Client: Here are the two starting sequences. The target is the Gp37 protein from Eubacteriales, possibly one domain of it: MQAVSSLQKIQDWLQQLIVKEHIQLKQPQEDDQTDRYTLVAPAVHVGYIPPKGELYPQGGIRIPCLVVGTSEVSGDEDNDTMNLQITAVVWDPGIQSTIGADAPMQLSANFSGYITLLNLLDRVKLWIRREDGIAGRFHLESPVKLKTYEEQPWPYWYGYLTCTVSGIPDPETRYADALN
The binder is a 69-residue minibinder: MSEEEERAIRREFNKLMGKAIQLVLKGVDEEDRREFEEALSKAKTKEEGIEVLRAFIEKVEAKIAAEAQ

This is the structural model for those sequences.
């Protein structure tokens, strides 16, 4: 089974859609600084982030990002399926203004990051649910579930989509893989 | 203030803000939320913000513990 190849195709598909739709998200200048950032296209990685939000920016994954992975690839004699997980990680402290010596500090507990996360995941969910398939090769076989992590390491926000997908290899590709 | 002290204050503030926001997301009395947000908006330094955050977290966690009995 071609799990890594399939995840890489989905990775490329997501990258193309991010560029096409001009998605830009905040990237912090320093990890613990909340008032300096740039806008970047989110990265797309192949990998897995545990649902507990243990991934930190120092793990070789650039944030903001989508991480495409699977916890299970299974097949029976008639069907090959993959549990697809797409995890989104965004950085968004909301508005935290301390600008200027003459301006009063304005600190705010707000949910801009939660909204940013949900908007990104909703966008990806729409892409997955399109009738023309996923990356032109995979079919959605289940509902798409959207969940956020129970604990969020503010100002980082983590959430994910899960679904089951299937793909049918070209018969010539199956024979080539078996002979190689 | 040294850069090291400033970074330590930023990390503590971010940690406490994360805890406070998580409590709000799980549900808090609307009056407690408003009181907290107003107090935080009046803080003039991150050190004052830390004190506001600590007070809010302690109050809400005490209420949760009392209700779990």
């Amino acid at each position: 089974m071609q799990a890594v190849s399939s995840l890489q195709k989905i990775q490329d598909w997501l990258q193309q859609l991010i560029v096409k739709e001009h998605i830009q998200l905040k990237q912090p200048q320093e990890d613990d600084q909340t008032d300096r950032y740039t806008l970047v296209a989110p990265a797309v990685h192949v990998g897995y982030i545990p649902p507990k939000g243990e991934l930190y920016p120092q793990g070789g994954i650039r944030i903001p990002c989508l991480v495409v992975g699977t916890s299970e690839v299974s097949g029976d004699e008639d069907n090959d399926t993959m549990n697809l997980q797409i995890t989104a990680v965004v950085w968004d402290p909301g508005i935290q203004s301390t600008i200027g010596a003459d301006a009063p500090m304005q600190l705010s507990a707000n949910f801009s990051g939660y909204i940013t996360l949900l908007n990104l995941l909703d966008r990806v969910k729409l892409w997955i649910r399109r009738e023309d398939g996923i990356a032109g090769r995979f079919h959605l076989e289940s509902p798409v579930k959207l969940k956020t992590y129970e604990e969020q390491p503010w100002p980082y926000w983590y959430g994910y989509l899960t679904c089951t997908v299937s793909g049918i290899p070209d018969p010539e590709t199956r024979y080539a893989d078996a002979l190689n | 203030m040294s850069e090291e002290e400033e970074r330590a204050i930023r990390r503590e503030f971010n940690k406490l803000m994360g805890k406070a926001i998580q409590l709000v997301l799980k549900g808090v009395d609307e009056e407690d939320r408003r009181e907290f947000e107003e107090a935080l908006s009046k803080a003039k330094t991150k050190e004052e913000g830390i004190e506001v955050l600590r007070a809010f977290i302690e109050k809400v966690e005490a209420k949760i513990a009392a209700e779990a009995q």
What does the site look like?

Consultant: It is mostly loops, with the target's Y114 on a helix and its W157 on a strand. Greasy and aromatic residues (F111, W154, W157, M105, L107) sit alongside acidic ones (D32, E150, E151). The binder's helix 1 makes most of the contacts: R10 and R11 pair with D32, and I21 packs against F111, W154 and W157. Helices 2 and 3 add F36, L40 and K46. Every structure and binding effect we discuss is computed; none has been measured.

Client: The first round makes four substitutions: R to K at position 10, L to M at 25, K to T at 44 and K to L at 46. In the template, R10 forms salt bridges with the target's E30 and D32, L25 packs on F111, K46 packs on M105, and K44 only grazes M105. Is this variant predicted to bind weaker than the template, or stronger?

Consultant: Weaker, most likely, so the template stays. The model doesn't settle on a placement for this variant, so there are no new contacts to read. K10 keeps its positive charge, and the contacts don't show which substitution costs most.

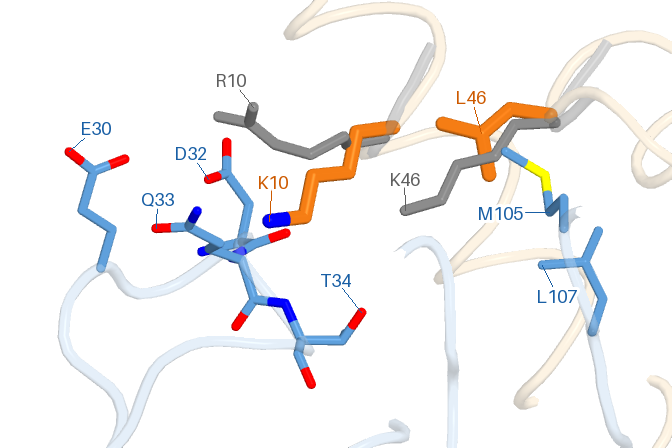
R to K at position 10 and K to L at position 46, old side chains gray and new ones orange, laid onto the earlier pose near the target's E30, D32, M105 and L107 in blue. Only one of the repeated predictions is pictured each time, with dashes for its possible hydrogen bonds; some don't hold up in repeat predictions, and the text doesn't count them.

Client: Next, I to F at position 21 and Q to R at 22, both on helix 1. I21 packs on the target's F111, W154 and W157. Q22 packs on E151, and its side chain hydrogen-bonds to the backbone of E150. Quick check on the prediction: gain, loss or wash?

Consultant: A predicted gain, and this pair becomes the template. F21 now packs on the target's F111, Y114 and W157, while R22 forms salt bridges with E150 and E151. Opposite charges probably help at 22, though the two substitutions arrive together. Some contacts disappear elsewhere, including R10's salt bridge with E30.

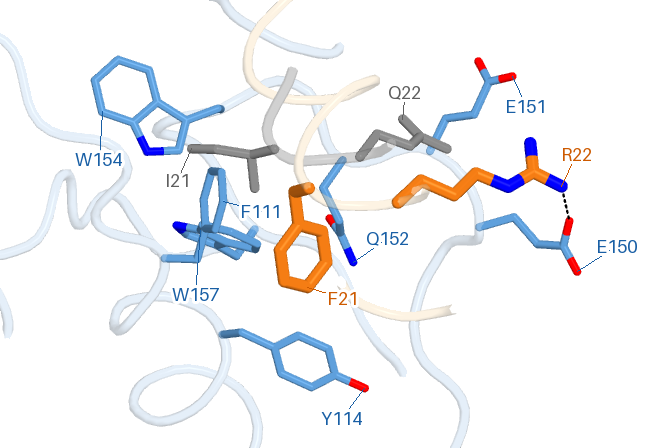
I to F at position 21 and Q to R at position 22, near the target's F111, Y114, E150, E151 and W157.

Client: Now N to D at position 14 and R to V at 22. N14 packs on the target's W154, and R22 holds those salt bridges with E150 and E151. Is predicted affinity expected to increase?

Consultant: No; a large decrease is expected, and the template stands. No reliable pose emerges. Valine has no charge to offer the two glutamates, which probably hurts, but the aspartate at 14 may contribute too.

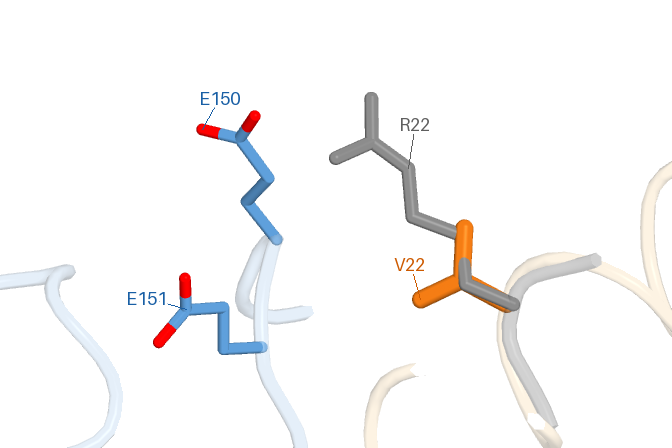
R to V at position 22, near the target's E150 and E151.

Client: Three neighbors on helix 1 change next: M to L at position 17, G to Q at 18 and F to Y at 21. M17 packs on the target's W154, G18 just brushes Q152 and W154, and F21 packs on F111, Y114 and W157. Does this compromise predicted recognition of the target?

Consultant: Yes, recognition is predicted to suffer, and the template is kept. The model offers no dependable placement. Tyrosine brings a polar hydroxyl to a largely greasy pocket, a possible cost, but nothing here separates the three substitutions.

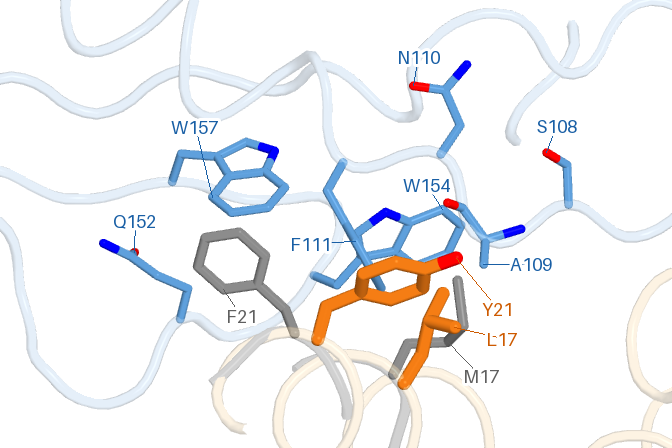
M to L at position 17 and F to Y at position 21, laid onto the earlier pose near the target's F111, W154 and W157.

Client: Then R to H at position 10, M to E at 17, G to Y at 18 and K to V at 44. R10 packs on and salt-bridges the target's D32, M17 packs on W154, G18 lies lightly against Q152 and W154, and K44 has slight contact with M105. Is predicted binding better or worse?

Consultant: Much worse, by prediction, so nothing carries forward. The pose is unresolved. Glutamate would put a charge where methionine meets the target's W154, a plausible penalty, though any of the four could matter.

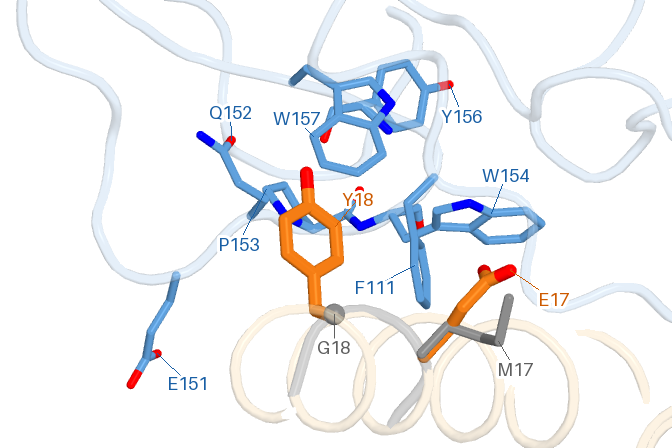
M to E at position 17 and G to Y at position 18, laid onto the earlier pose near the target's Q152, W154 and W157.

Client: What about G to L at position 18 with F to W at 36 on helix 2? G18 has only that light contact with the target's Q152 and W154, and F36 packs on A109. Would the variant be predicted to bind weaker than the template, or stronger?

Consultant: Far weaker, most likely; the template holds. Again the model finds no trustworthy pose. Both new side chains are larger, so crowding is a reasonable suspicion, but not one the contacts can confirm.

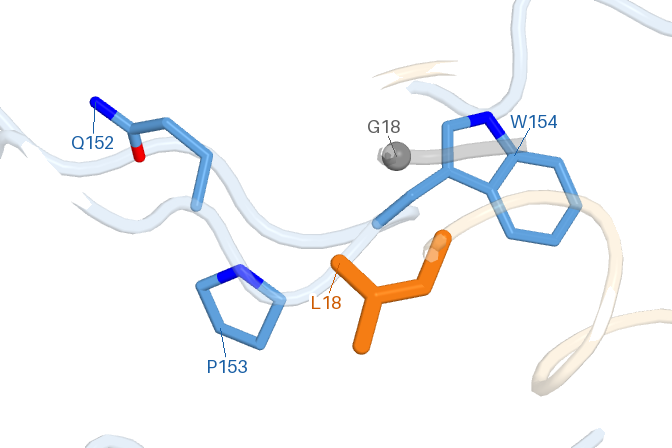
G to L at position 18, near the target's Q152, P153 and W154.

Client: Two more on helix 1: F to M at position 21 and V to I at 24. F21 packs on the target's F111, Y114 and W157, and V24 makes marginal contact with F111. In prediction, is that a gain, a loss or a wash?

Consultant: A gain is predicted, and both substitutions enter the template. M21 reaches the target's A109, N110, F111, W154 and W157, and I24 packs on F111. M17 also picks up A109, and L25 regains F111. The broader greasy contact is the likely reason, shared between the two.

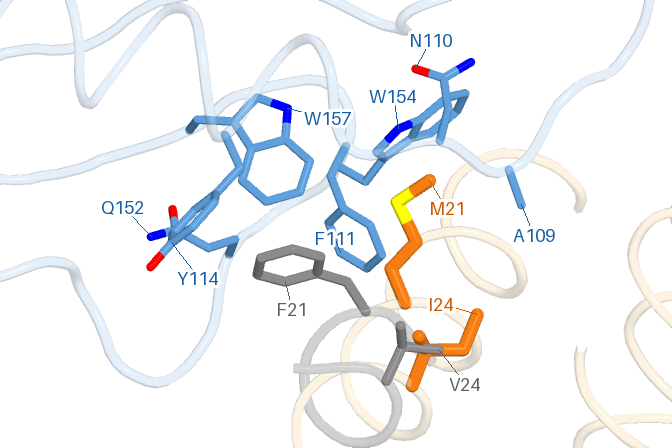
F to M at position 21 and V to I at position 24, near the target's A109, F111, W154 and W157.

Client: Next, N to F at position 14, R to F at 33 on helix 2 and E to R at 67 on helix 3. N14 packs on the target's W154, and its side chain hydrogen-bonds to the backbone of D32. R33 scarcely meets F111, and E67 has no steady contact. Is an increase in affinity expected?

Consultant: No; a large decrease is predicted, and the template remains. No pose can be relied on. Phenylalanine cannot make asparagine's side-chain hydrogen bond, which may cost something, but the three substitutions are tangled together.

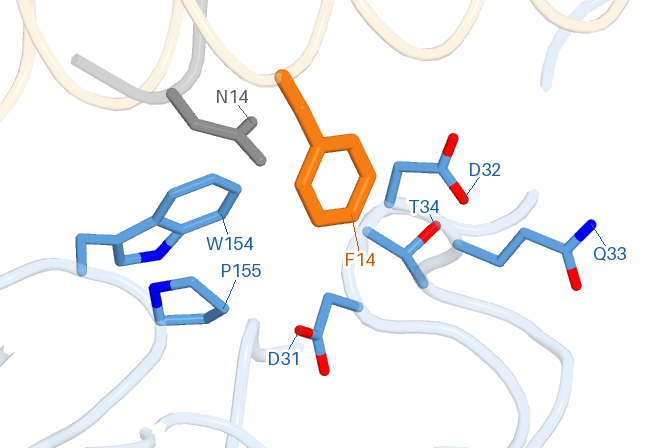
N to F at position 14, near the target's D32, T34, W154 and P155.

Client: Now N to F at position 14 with M to F at 21. N14 has the same two contacts, with the target's D32 and W154, while M21 packs on A109, N110, F111, W154 and W157. Is predicted recognition compromised?

Consultant: Yes, severely, according to the predictions, and the template is unchanged. The model can't place this variant with confidence either. The lost hydrogen bond may matter again, but the contacts don't explain so large a drop.

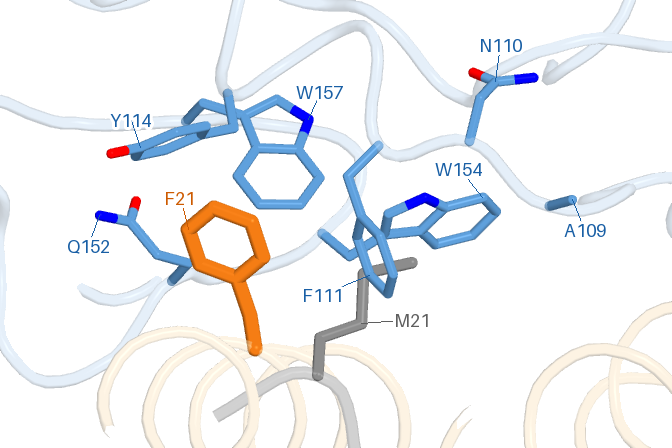
M to F at position 21, near the target's A109, F111, Y114, W154 and W157.

Client: Then M to F at position 21, R to F at 33 and K to Y at 46. M21 has its five neighbors on the target, R33 scarcely meets F111, and K46 on helix 3 hydrogen-bonds to T34. Is predicted binding better or worse?

Consultant: Worse, by prediction, so the template stays. This time there is a pose. F21 keeps all five neighbors, F33 only skims the target's A109, and Y46 packs on M105 and L107 in place of the T34 bond. Those contacts don't account for the loss.

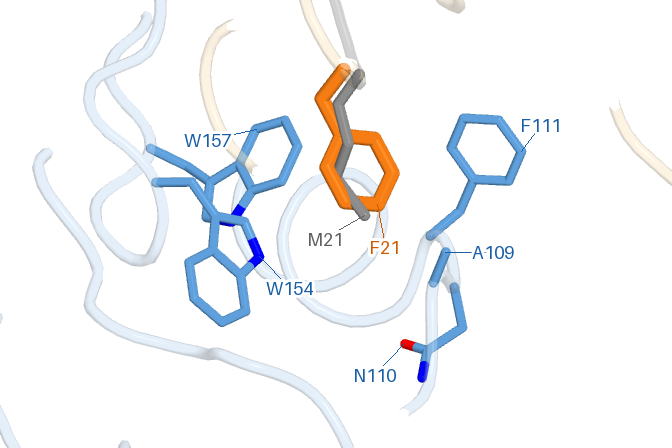
M to F at position 21, near the target's A109, F111, W154 and W157.

Client: Consider N to F at position 14 with R to F at 33. N14 contacts the target's D32 and W154 as before, and R33 has its faint contact with F111. Weaker or stronger than the template, in prediction?

Consultant: Much weaker, most likely; the template stands. No settled pose appears. Position 67 is untouched here, so the earlier failure of this pair doesn't depend on the substitution there. The contacts say nothing more.

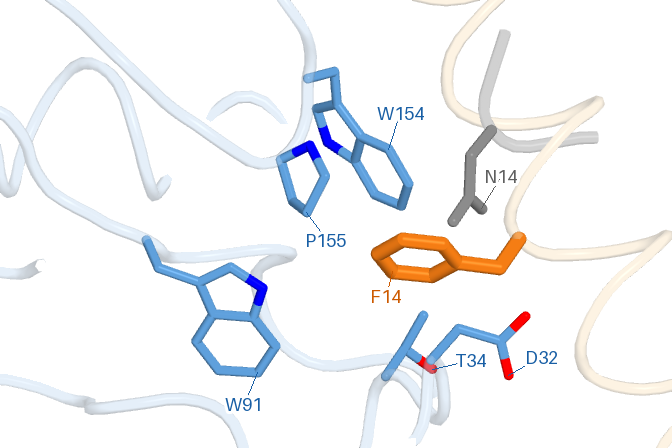
N to F at position 14, near the target's D32, T34, W154 and P155.

Client: And M to F at position 21 with K to Y at 46, leaving R33 alone? M21 packs on its five target residues, and K46 hydrogen-bonds to T34. Predicted gain, loss or wash?

Consultant: A wash, as predicted, and the template is retained. F21 packs on the target's F111, Y114 and W157, and Y46 on M105 and L107. R7 gains a salt bridge with D32 as R11 loses its own, so contacts are largely traded. Adding R to F at 33 to this pair gave the worse prediction seen earlier, so that substitution appears costly here.

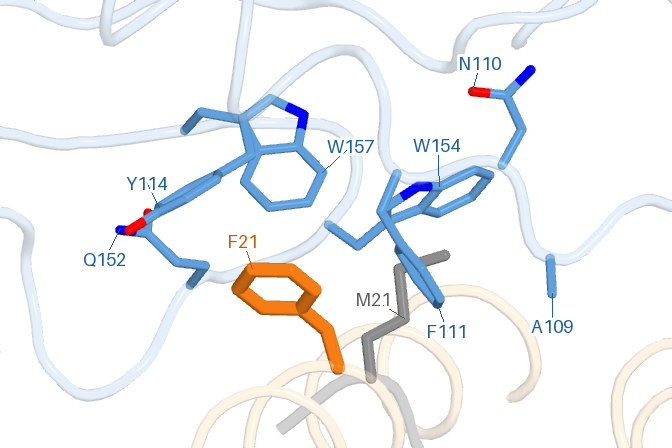
M to F at position 21, near the target's F111, Y114, W154 and W157.

Client: The other pairing is M to F at position 21 with R to F at 33. The old contacts are M21's five target residues and R33's slight touch on F111. Is affinity expected to rise?

Consultant: No; a decrease is expected, and the template remains. F21 packs only on the target's F111 and W157, and F33 just grazes A109, while K46 gains M105. The smaller greasy contact at 21 may be part of the reason.

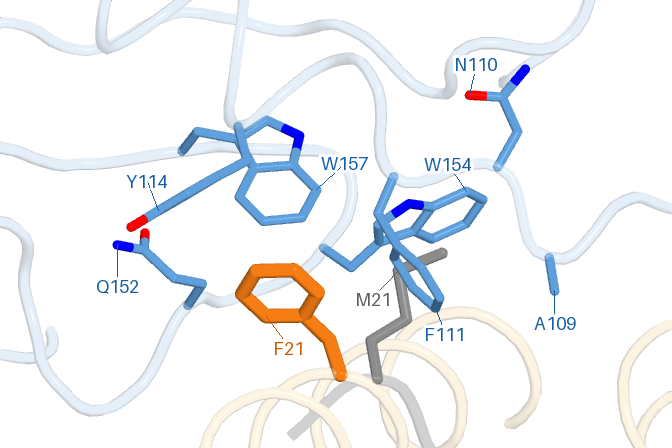
M to F at position 21, near the target's A109, F111, W154 and W157.

Client: Next, L to I at position 25 and L to F at 40 on helix 2. L25 packs on the target's F111, and L40 on L107, S108 and A109. Does this compromise predicted recognition?

Consultant: Yes, badly, by prediction; the template is kept. Oddly, I25 and F40 retain the same target neighbors. R11 loses its salt bridge with D32 and M21 its packing on W154, but these changes don't clearly explain such a large loss.

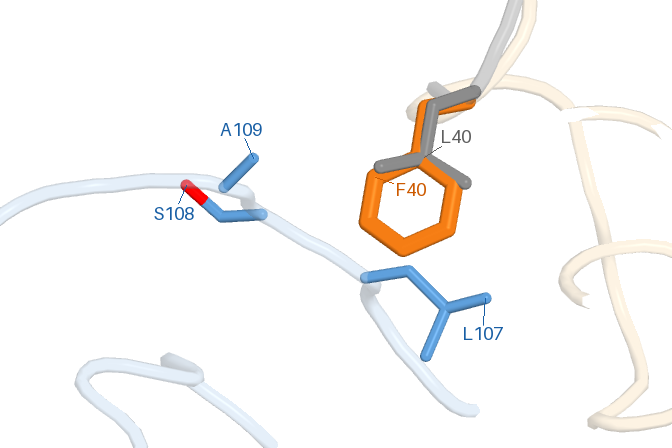
L to F at position 40, near the target's L107, S108 and A109.

Client: Now three together: N to F at position 14, M to F at 21 and K to Y at 46. N14 contacts the target's D32 and W154, M21 has its five neighbors, and K46 bonds to T34. Better or worse in prediction?

Consultant: Better, as predicted, and all three join the template. F14 packs on the target's D32, Q33, T34, W154 and P155; F21 on F111, Y114, Q152 and W157; Y46 on M105 and L107. The broad aromatic face at 14 probably outweighs its lost hydrogen bond. Compared with earlier rounds, F14 helps once F21 and Y46 are present, and without Y46 the F14 and F21 pair fails.

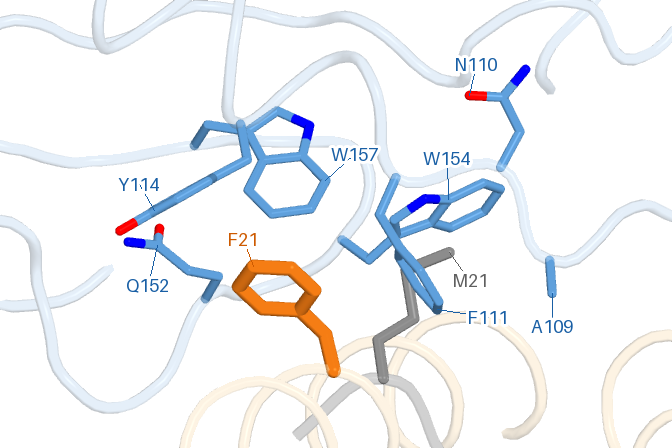
M to F at position 21, near the target's F111, Y114, Q152 and W157.

Client: From that template, F to Y at position 21 and L to P at 25. F21 packs on the target's F111, Y114, Q152 and W157, and L25 on Y114. Is it predicted to bind weaker or stronger?

Consultant: Far weaker, most likely, so the template holds. No credible pose results. Proline tends to disrupt a helix, and position 25 lies within helix 1, so that is a likely contributor alongside the tyrosine.

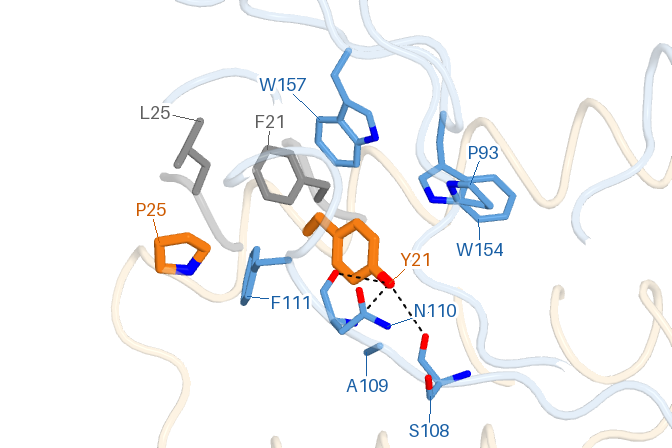
F to Y at position 21 and L to P at position 25, near the target's F111, W154 and W157.

Client: Four substitutions on helices 1 and 3: K to R at position 15, F to L at 21, I to V at 24 and E to R at 67. F21 has those four target neighbors, I24 packs on F111, and K15 and E67 have no steady contact. Predicted gain, loss or wash?

Consultant: A predicted gain, and all four are carried forward. L21 packs on the target's A109, F111, W154 and W157, and V24 keeps F111. M17 swaps F111 for A109, and L25 adds F111. R15 and R67 still touch nothing steadily. Leucine keeps position 21 greasy, but the credit can't be divided.

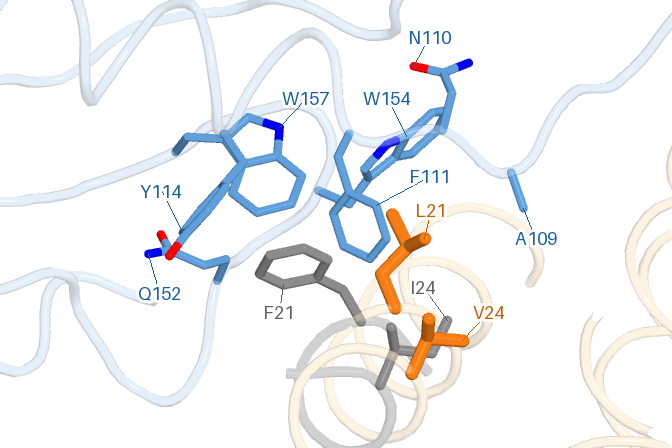
F to L at position 21 and I to V at position 24, near the target's A109, F111, W154 and W157.

Client: Then R to N at position 10, L to H at 21 and Y to N at 46. R10's side chain hydrogen-bonds to the backbone of the target's D32, L21 packs on A109, F111, W154 and W157, and Y46 on M105 and L107. Is an affinity increase expected?

Consultant: No; a large decrease is expected, and the template stays. The model reaches no firm pose. Polar side chains replace greasy contact at both 21 and 46, a likely cost, with the loss of arginine's charge at 10 another candidate.

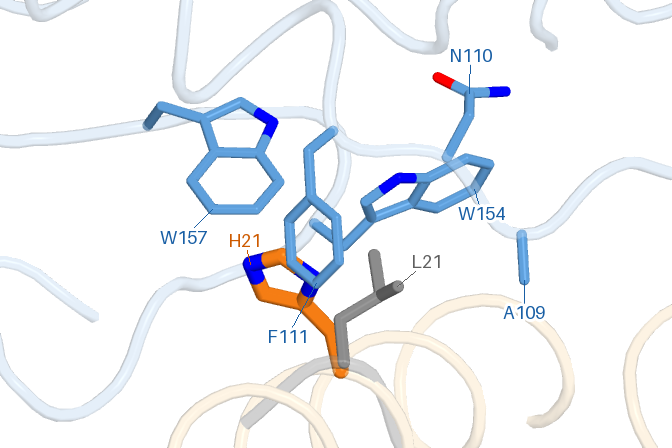
L to H at position 21, laid onto the earlier pose near the target's A109, F111, W154 and W157.

Client: So which design finishes on top, and what is its sequence?

Consultant: The one that brought in L21 and V24. It is predicted to bind far better than the start, with a confident modelled interface: MSEEEERAIRREFFRLMGKALRLVLKGVDEEDRREFEEALSKAKTYEEGIEVLRAFIEKVEAKIAARAQ

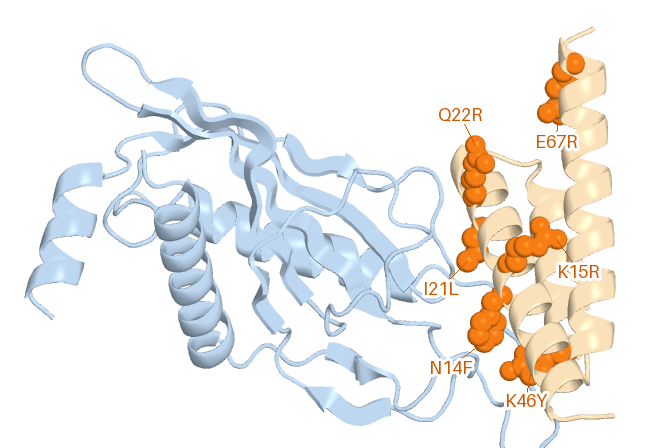
The whole final complex, target in pale blue and binder in pale orange, with side chains that differ from the start as orange spheres.

Client: What does this target want from a binder?

Consultant: The predictions favor a greasy helix 1 flanked by positive charge. Position 21 sits at the center: isoleucine, phenylalanine, methionine and leucine all appear in workable designs, while tyrosine and histidine appear only in losing combinations. Position 24 accepts valine or isoleucine against the target's F111.

At 14, phenylalanine is favored, but only alongside tyrosine at 46, which covers the target's M105 and L107. Arginine at 22 suits the target's E150 and E151, and arginines at 10 and 11 suit D32. Every replacement at 10 sits in a losing group, though never alone.

As for what to avoid, phenylalanine at 33 has the clearest case against it, since adding it to an otherwise neutral pair lowers the prediction. Larger residues at G18, a charge at M17, and changes to L25, F36 or L40 also appear only in losing rounds. Each came with other substitutions, so those are cautions rather than rules.